# Study Notes: A Nanobody Against a Flavobacteriaceae Recombinase

The target is a recombinase from Flavobacteriaceae; the sequence shown may be one domain of it.

Target sequence: MNNYKISILFLLNKVRINKKGFCPIRCRITYQKKRKIFSTGLFIKPNSWDNGLQLAKPPNPENNIINTQLSLISQKINEAFLMLQVLSDSFDIDDIYIKYKGEEPKAEITILGAYDLHNEKTKKLIGKDFNKLSWSSIVL

Starting nanobody, which serves as the first reference: QVQLVESGGGLVQAGGSLRLSCAASGFSIRLYDMYWYRQAPGKEREWVAAINDDGSRTEYADSVKGRFTISRDNAKNTVYLQMNSLKPEDTAVYYCYVEMTDSYWGQGTQVTVSA

In silico complex, binder last:
């Protein structure tokens, strides 16, 4: 039985506030005393961040989108963790991150445009493109 | 042991170009966001550029946007900074940086831009 827990924390990188007052949100996974920190691709004004509740406030269309995306990131990380507990005898934090990312990110495909590649590589890419598009479209 | 080694710095005339490299060892960069910082004489170290693990997202400080390009080659375990249209204000020691469980800095490479 796996007795280790994961924890997930969203952190603002306030050192990188842009001219419009937005800073990046990072995600930190902790597992077995190791930490994995990565950019979520989401941005927020610091005054809209509730660190105690780990969400954007007040409720409004922009903040609701951010909160939905943060919830999806957290859910996907937890699903990766649970899957590895079933499928693997042992795993580390890098295995969790790789499973969360889907193992073979195709940055060219996810950035430009599932749209341009849709007709040529449709069946294999639709699912990946949908997930990547949701995250990309939330960048504020 | 994690190690970052920068190279490619030097003296260049204003308007010129340089390409910095950061060779990483002791870990694979393919799973990590990577960063460039710089420190001019008498000033605090400042962030310059960031690139995520697969290179799909890049970010730049306003002072270098449009002139500098960060890139990575995960197969060579190396991060690059292409610096174009250099100005005397870009004179600094440039550092490669990664945050893992601990933070790691390279020793830096000097860039000097003459008027």
């Amino acid at each position: 039985m796996n007795n280790y827990k994961i924890s997930i924390l969203f952190l603002l990188n306030k050192v990188r506030i842009n001219k419009k007052g937005f800073c990046p949100i990072r995600c930190r996974i902790t597992y077995q005393k190791k930490r994995k920190i990565f950019s979520t691709g989401l941005f927020i004004k610091p005054n809209s961040w509730d660190n105690g509740l780990q969400l954007a406030k007040p409720p409004n269309p922009e903040n609701n989108i951010i909160n939905t995306q943060l919830s999806l990131i957290s859910q996907k990380i937890n699903e990766a963790f649970l899957m590895l507990q079933v499928l693997s005898d042992s795993f580390d934090i890098d295995d969790i991150y790789i499973k969360y990312k889907g193992e073979e990110p195709k940055a060219e495909i996810t950035i430009l445009g599932a749209y341009d590649l849709h007709n040529e590589k449709t069946k294999k890419l639709i699912g990946k493109d949908f997930n990547k598009l949701s995250w990309s479209s939330i960048v504020l | 042991q994690v190690q970052l080694v920068e190279s490619g710095g030097g003296l260049v005339q204003a308007g010129g170009s340089l390409r910095l490299s950061c060779a990483a060892s002791g870990f694979s960069i393919r799973l990590y966001d990577m960063y460039w910082y710089r420190q001019a004489p008498g000033k605090e170290r400042e962030w310059v550029a960031a690139i995520n693990d697969d290179g799909s997202r890049t970010e730049y400080a306003d002072s270098v946007k449009g002139r500098f390009t960060i890139s990575r080659d995960n197969a060579k375990n190396t991060v690059y900074l292409q610096m174009n249209s250099l100005k005397p204000e870009d004179t600094a020691v440039y550092y490669c940086y990664v945050e893992m469980t601990d933070s790691y800095w390279g020793q830096g490479t000097q860039v000097t831009v003459s008027a």

Every structure and every change in binding described here comes from computer prediction, and nothing has been measured in the lab.

## Step 1: D54G, M100D and T101D

Does the variant carrying D54G, M100D and T101D represent a predicted improvement in binding to the target?

Result: No, a large predicted regression, so the reference stays as it was. Residues are numbered sequentially along each chain. In the reference, binder T101, in CDR3, hydrogen-bonds through its side chain to the backbone of target R35. Its neighbour M100 makes only light contact with target R35 and I37, and D54, in CDR2, lightly touches target K101. The model cannot place the variant reliably, so its new contacts are unknown. The two added acids would sit near basic target residues, so simple charge attraction does not explain the loss, and the three substitutions cannot be told apart.

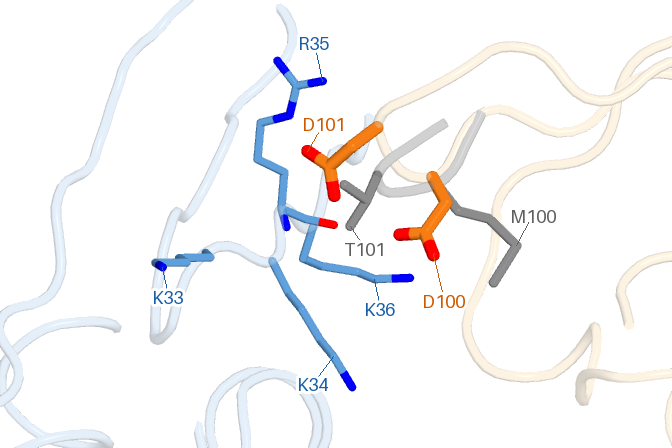
Close-up of T101D and M100D laid onto the earlier design's pose, with the old side chains in gray, the new ones in orange and target residues K33, K34, R35 and K36 in blue. Dashes in these pictures mark polar contacts in a single prediction; some don't hold up in repeat predictions, and the text doesn't count them.

## Step 2: E99A

Could E99A cost the binder some of its predicted grip on the target?

Result: Yes, the predicted grip loosens by a large margin, and the reference is kept. E99 sits in CDR3, where it forms a salt bridge with target R26 and packs against target I37. Alanine is small and uncharged, so it cannot form that salt bridge. This is the likely reason for the drop, and here a single substitution is responsible. The predicted placement of the variant is too uncertain to show what A99 does instead.

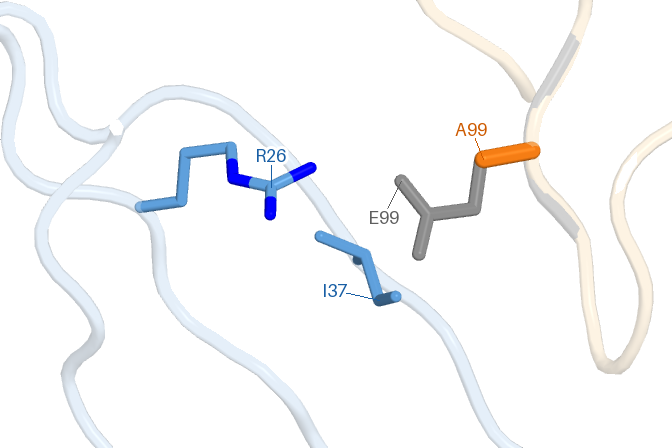
Close-up of E99A laid onto the earlier design's pose, with target residues R26 and I37.

## Step 3: Y35R, D54V and R57V

Do Y35R, D54V and R57V together leave predicted binding unchanged?

Result: No, predicted binding goes down sharply, and the reference does not change. In the reference, R57 in CDR2 hydrogen-bonds through its side chain to the backbone of target S39 and packs against target G41. Y35, in CDR1, brushes target R16, and D54 has its light contact with target K101. Valine at 57 cannot hydrogen-bond through its side chain, and an arginine at 35 would bring positive charge towards the already positive R16. Either could contribute, but the trial does not separate them, and no dependable pose is available.

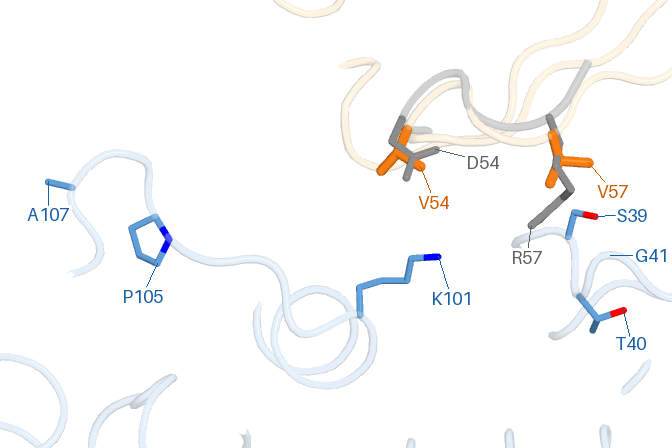
Close-up of R57V and D54V, with target residues S39, T40, G41, K101, P105 and A107.

## Step 4: L31F, D54E and T101E

If you can, please tell me: with L31F, D54E and T101E, is the binder predicted to become less sticky toward the target?

Result: Yes, much less sticky by prediction, so the reference carries on unaltered. L31, in CDR1, packs against target D94, Y97 and I98, while its backbone hydrogen-bonds to target K36. D54 and T101 have the roles already described. Phenylalanine is still hydrophobic, and glutamate at 54 keeps the negative charge, so neither swap is an obvious mismatch. The variant's position on the target is unresolved, and the contacts do not explain the result.

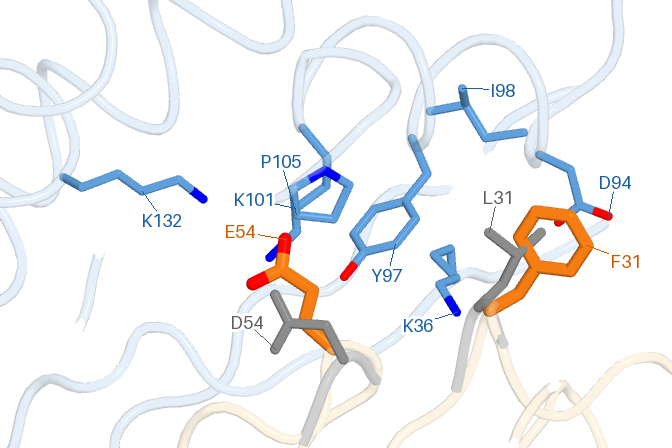
Close-up of L31F and D54E laid onto the earlier design's pose, with target residues K36, D94, Y97, I98, K101, P105 and K132.

## Step 5: T101E

For T101E alone, what is the direction of any predicted change in binding to the target?

Result: Downward: binding is predicted to deteriorate plainly, though less severely than in the steps so far. The reference keeps T101. This time the model does offer a pose. E101 retains the side-chain hydrogen bond to the backbone of target R35 and also packs against target K34. On paper that is a gain, so the listed contacts do not account for the decline. The lesson is that an extra contact need not bring better predicted binding.

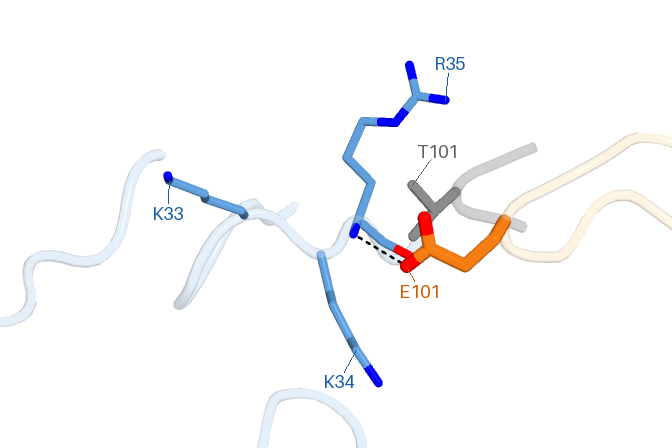
Close-up of T101E, with target residues K33, K34 and R35.

## Step 6: R57Y, E59D and T101S

Do R57Y, E59D and T101S leave predicted binding intact?

Result: No, they impair it badly in the prediction, and the reference remains. Two of these substitutions are mild: E59D shortens an acid in CDR2 that packs against target F43, and T101S keeps a hydroxyl group at 101. R57Y is more drastic, exchanging a positively charged side chain for an aromatic one where R57 contacts target S39 and G41. That may matter most, but the combination cannot prove it, and the variant's contacts are not reliably predicted.

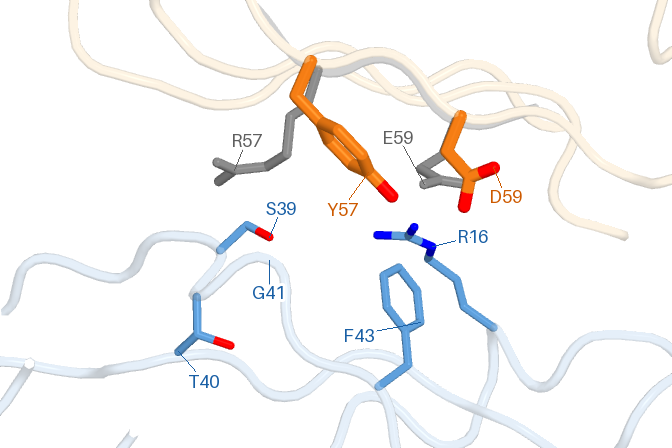
Close-up of R57Y and E59D, with target residues R16, S39, T40, G41 and F43.

## Step 7: E99K

Does the E99K variant represent a predicted improvement in binding to the target?

Result: No, a large predicted regression, leaving E99 in the reference. The substitution reverses the charge at the CDR3 position that pairs with target R26. Lysine and arginine are both positive, so the likely outcome is repulsion in place of a salt bridge. No trustworthy pose emerges. Together with E99A, this suggests that the negative charge at 99 matters.

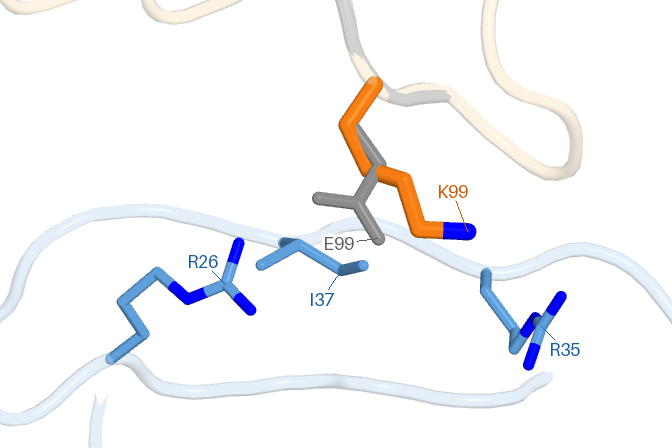
Close-up of E99K laid onto the earlier design's pose, with target residues R26, R35 and I37.

## Step 8: L31W, D53F and S56K

Could L31W, D53F and S56K cost the binder some of its predicted grip on the target?

Result: Yes, the grip is predicted to loosen greatly, and the reference stands. D53, in CDR2, does several jobs: it hydrogen-bonds to and packs against target Y97, and it forms a salt bridge with target K101. Phenylalanine has no charge with which to keep that salt bridge, a probable part of the loss. L31 gives way to a much larger aromatic residue, while S56, also in CDR2, had no steady target contact to lose. The shares of the three remain unknown, as does the variant's binding pose.

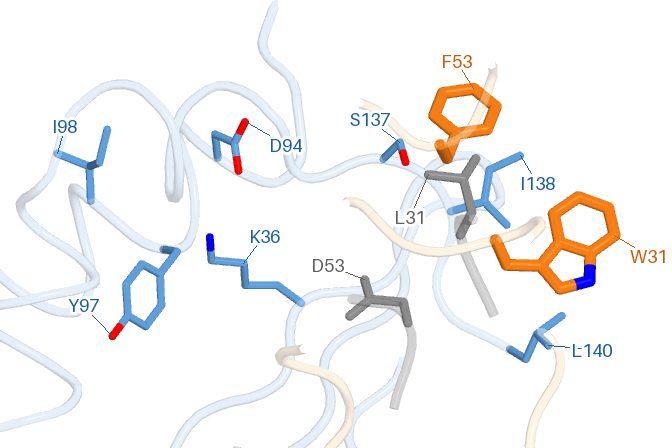
Close-up of L31W and D53F, with target residues K36, D94, Y97, I98, S137, I138 and L140.

## Step 9: Y32F, D33Y and D54M

Do Y32F, D33Y and D54M leave predicted binding unchanged?

Result: No, predicted binding goes down by a wide margin, and none of the three is adopted. Y32, in CDR1, packs against target K36. Next to it, D33 hydrogen-bonds through its side chain to the backbone of target S39. Y32F removes only a hydroxyl group, whereas D33Y replaces a small acid with a bulky aromatic residue, which may fit poorly there. D54M also removes a negative charge near target K101. With no settled pose, the blame cannot be divided.

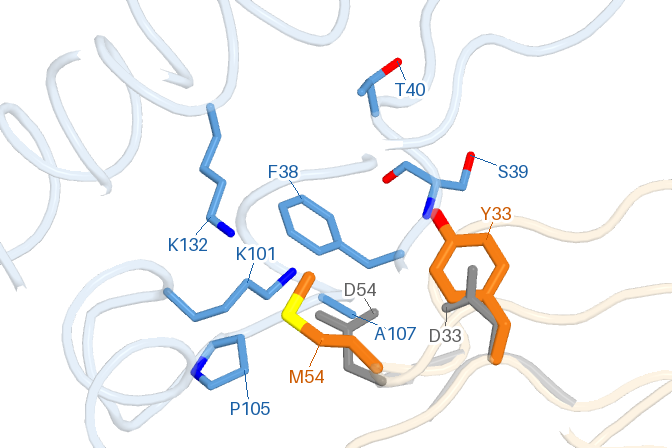
Close-up of D33Y and D54M laid onto the earlier design's pose, with target residues F38, S39, T40, K101, P105, A107 and K132.

## Step 10: R57S

If you can, please tell me: with the R57S variant, is the binder predicted to become less sticky toward the target?

Result: Yes, far less sticky by prediction, so R57 stays in the reference. Serine is short and uncharged, and S57 is left without any steady target contact. Both the hydrogen bond to the backbone of target S39 and the packing against target G41 disappear. Because this substitution stands alone, it ties the loss to position 57, probably through the missing reach of the arginine.

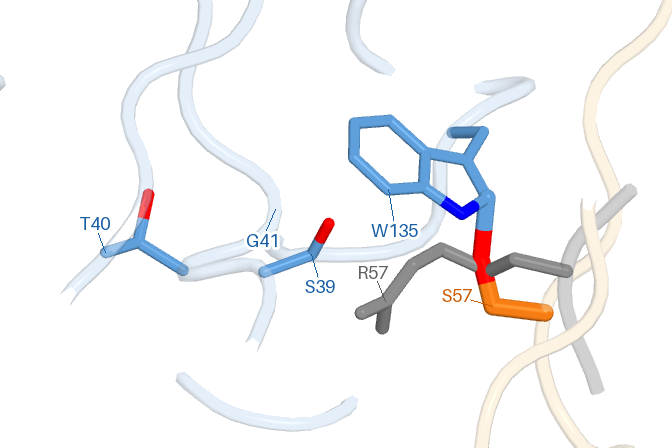
Close-up of R57S, with target residues S39, T40, G41 and W135.

## Step 11: D33Y, D53E and E59L

For the variant with D33Y, D53E and E59L, what is the direction of any predicted change in binding to the target?

Result: Downward: binding is predicted to deteriorate severely, and the reference is unchanged. D53E preserves the charge that meets target K101, but D33Y and E59L each remove an acid from a surface facing a strongly basic target. That loss of negative charge is a plausible cause, not a demonstrated one. The variant's contacts cannot be read with confidence.

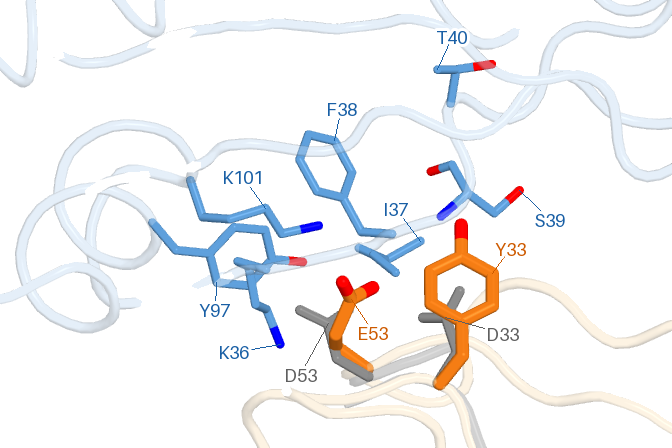
Close-up of D33Y and D53E laid onto the earlier design's pose, with target residues K36, I37, F38, S39, T40, Y97 and K101.

## Step 12: D54N, S56E and T101I

Do D54N, S56E and T101I leave predicted binding intact?

Result: No, they impair it strongly in the prediction, and the reference holds its place. Isoleucine cannot make the side-chain hydrogen bond that T101 gives to the backbone of target R35, which probably hurts. D54N drops the charge near target K101, and S56E adds one where the reference has no steady contact. The three effects are entangled, and the model finds no convincing arrangement.

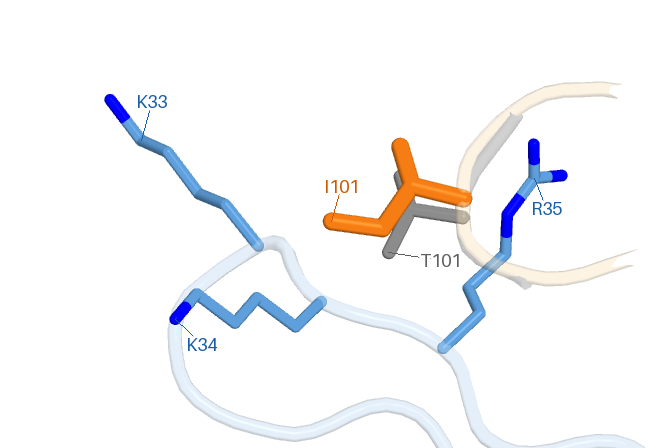
Close-up of T101I laid onto the earlier design's pose, with target residues K33, K34 and R35.

## Step 13: D33E

Does the D33E variant represent a predicted improvement in binding to the target?

Result: Yes, a plain predicted improvement, and E33 is carried forward in a new reference. The acid is kept but gains length. E33 still hydrogen-bonds to the backbone of target S39, and it adds a hydrogen bond to S39 itself plus packing against target F38 and S39. The longer side chain probably makes these extra contacts possible.

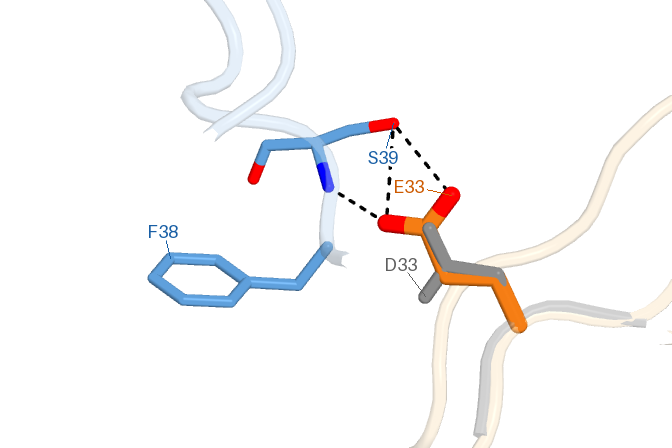
Close-up of D33E, with target residues F38 and S39.

## Step 14: L31Y, Y32H and E33T

Could L31Y, Y32H and E33T cost the binder, now carrying E33, some of its predicted grip on the target?

Result: Yes, the predicted grip loosens greatly, and the reference with E33 is retained. E33T discards the acid that had just gained contacts with target F38 and S39, a likely contributor. L31Y alters the side chain packed against target D94 and I98, and Y32H alters the one beside target K36. These three CDR1 neighbours changed together, so none can be singled out, and the pose is unreliable.

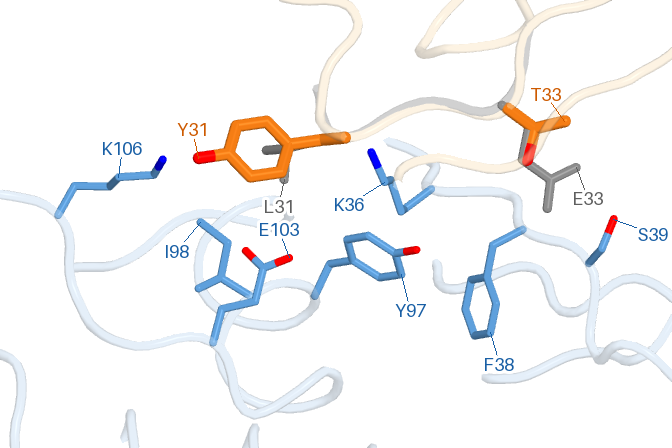
Close-up of L31Y and E33T laid onto the earlier design's pose, with target residues K36, F38, S39, Y97, I98, E103 and K106.

## Step 15: Y32D, Y35N and M100Q

Do Y32D, Y35N and M100Q leave predicted binding unchanged?

Result: No, predicted binding goes up plainly, and all three substitutions join E33 in the reference. D32 forms a salt bridge with target K36, where Y32 only packed. N35 hydrogen-bonds to target R16, which Y35 merely grazed. Q100 keeps the same faint contacts with target R35 and I37 as M100. Elsewhere, E33 gives up its contacts with target F38 and S39 for a salt bridge with target R16, and E59 gains a salt bridge with R16 too. Better charge pairing is the likely reason, though the trial does not show how much each substitution adds.

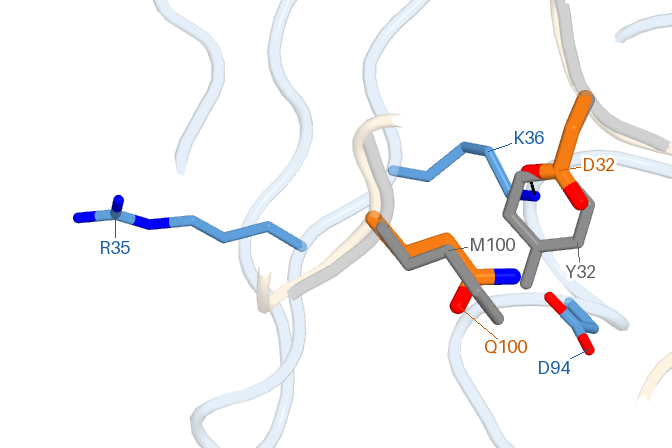
Close-up of Y32D and M100Q, with target residues R35, K36 and D94.

## The final design

The best design overall is the reference after step 15. It differs from the start by Y32D, D33E, Y35N and M100Q, and its predicted binding is far better than the starting nanobody's.

Final sequence: QVQLVESGGGLVQAGGSLRLSCAASGFSIRLDEMNWYRQAPGKEREWVAAINDDGSRTEYADSVKGRFTISRDNAKNTVYLQMNSLKPEDTAVYYCYVEQTDSYWGQGTQVTVSA

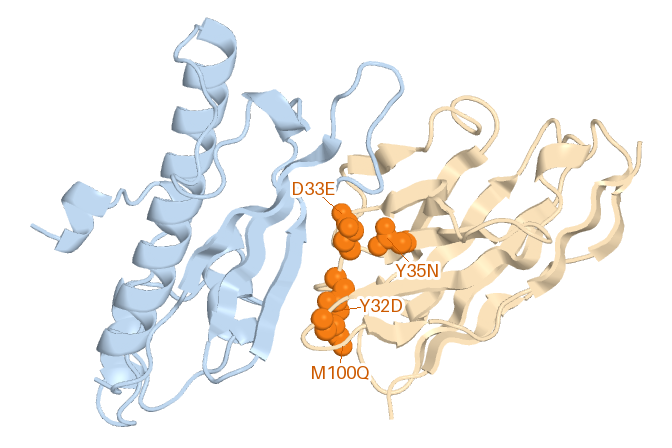
The whole final complex, with the target in pale blue, the binder in pale orange and the side chains that differ from the start as orange spheres.

## What this target wants from a binder

The predictions favor acidic side chains facing the target's basic residues. The clearest case is position 99, where glutamate pairs with target R26 and both alanine and lysine, each tried alone, are predicted to be far worse. In the final model, D32 meets K36, E33 and E59 meet R16, and D53 meets K101.

Acid alone is not enough, however. At 33, glutamate outperforms aspartate, while the tyrosine and threonine variants fail only in combinations. At 101, threonine is favored over glutamate, even though glutamate gains a contact; aspartate, serine and isoleucine were tried only alongside other substitutions.

Position 57 calls for arginine. Serine alone is predicted to be far worse, and the valine and tyrosine combinations also fail. In the final model R57 still packs against target G41, although its hydrogen bond to S39 is no longer seen.

Position 31 seems to suit leucine, packed against target D94, Y97 and I98, but its aromatic replacements were never tested alone. At 35, polar asparagine belongs to a successful set and positively charged arginine to a failed one, so the preference is tentative. Position 54 is also unresolved, since every change there came with others.

The predictions therefore advise against removing or reversing the charge at 99, shortening R57, or judging a substitution by its number of contacts alone.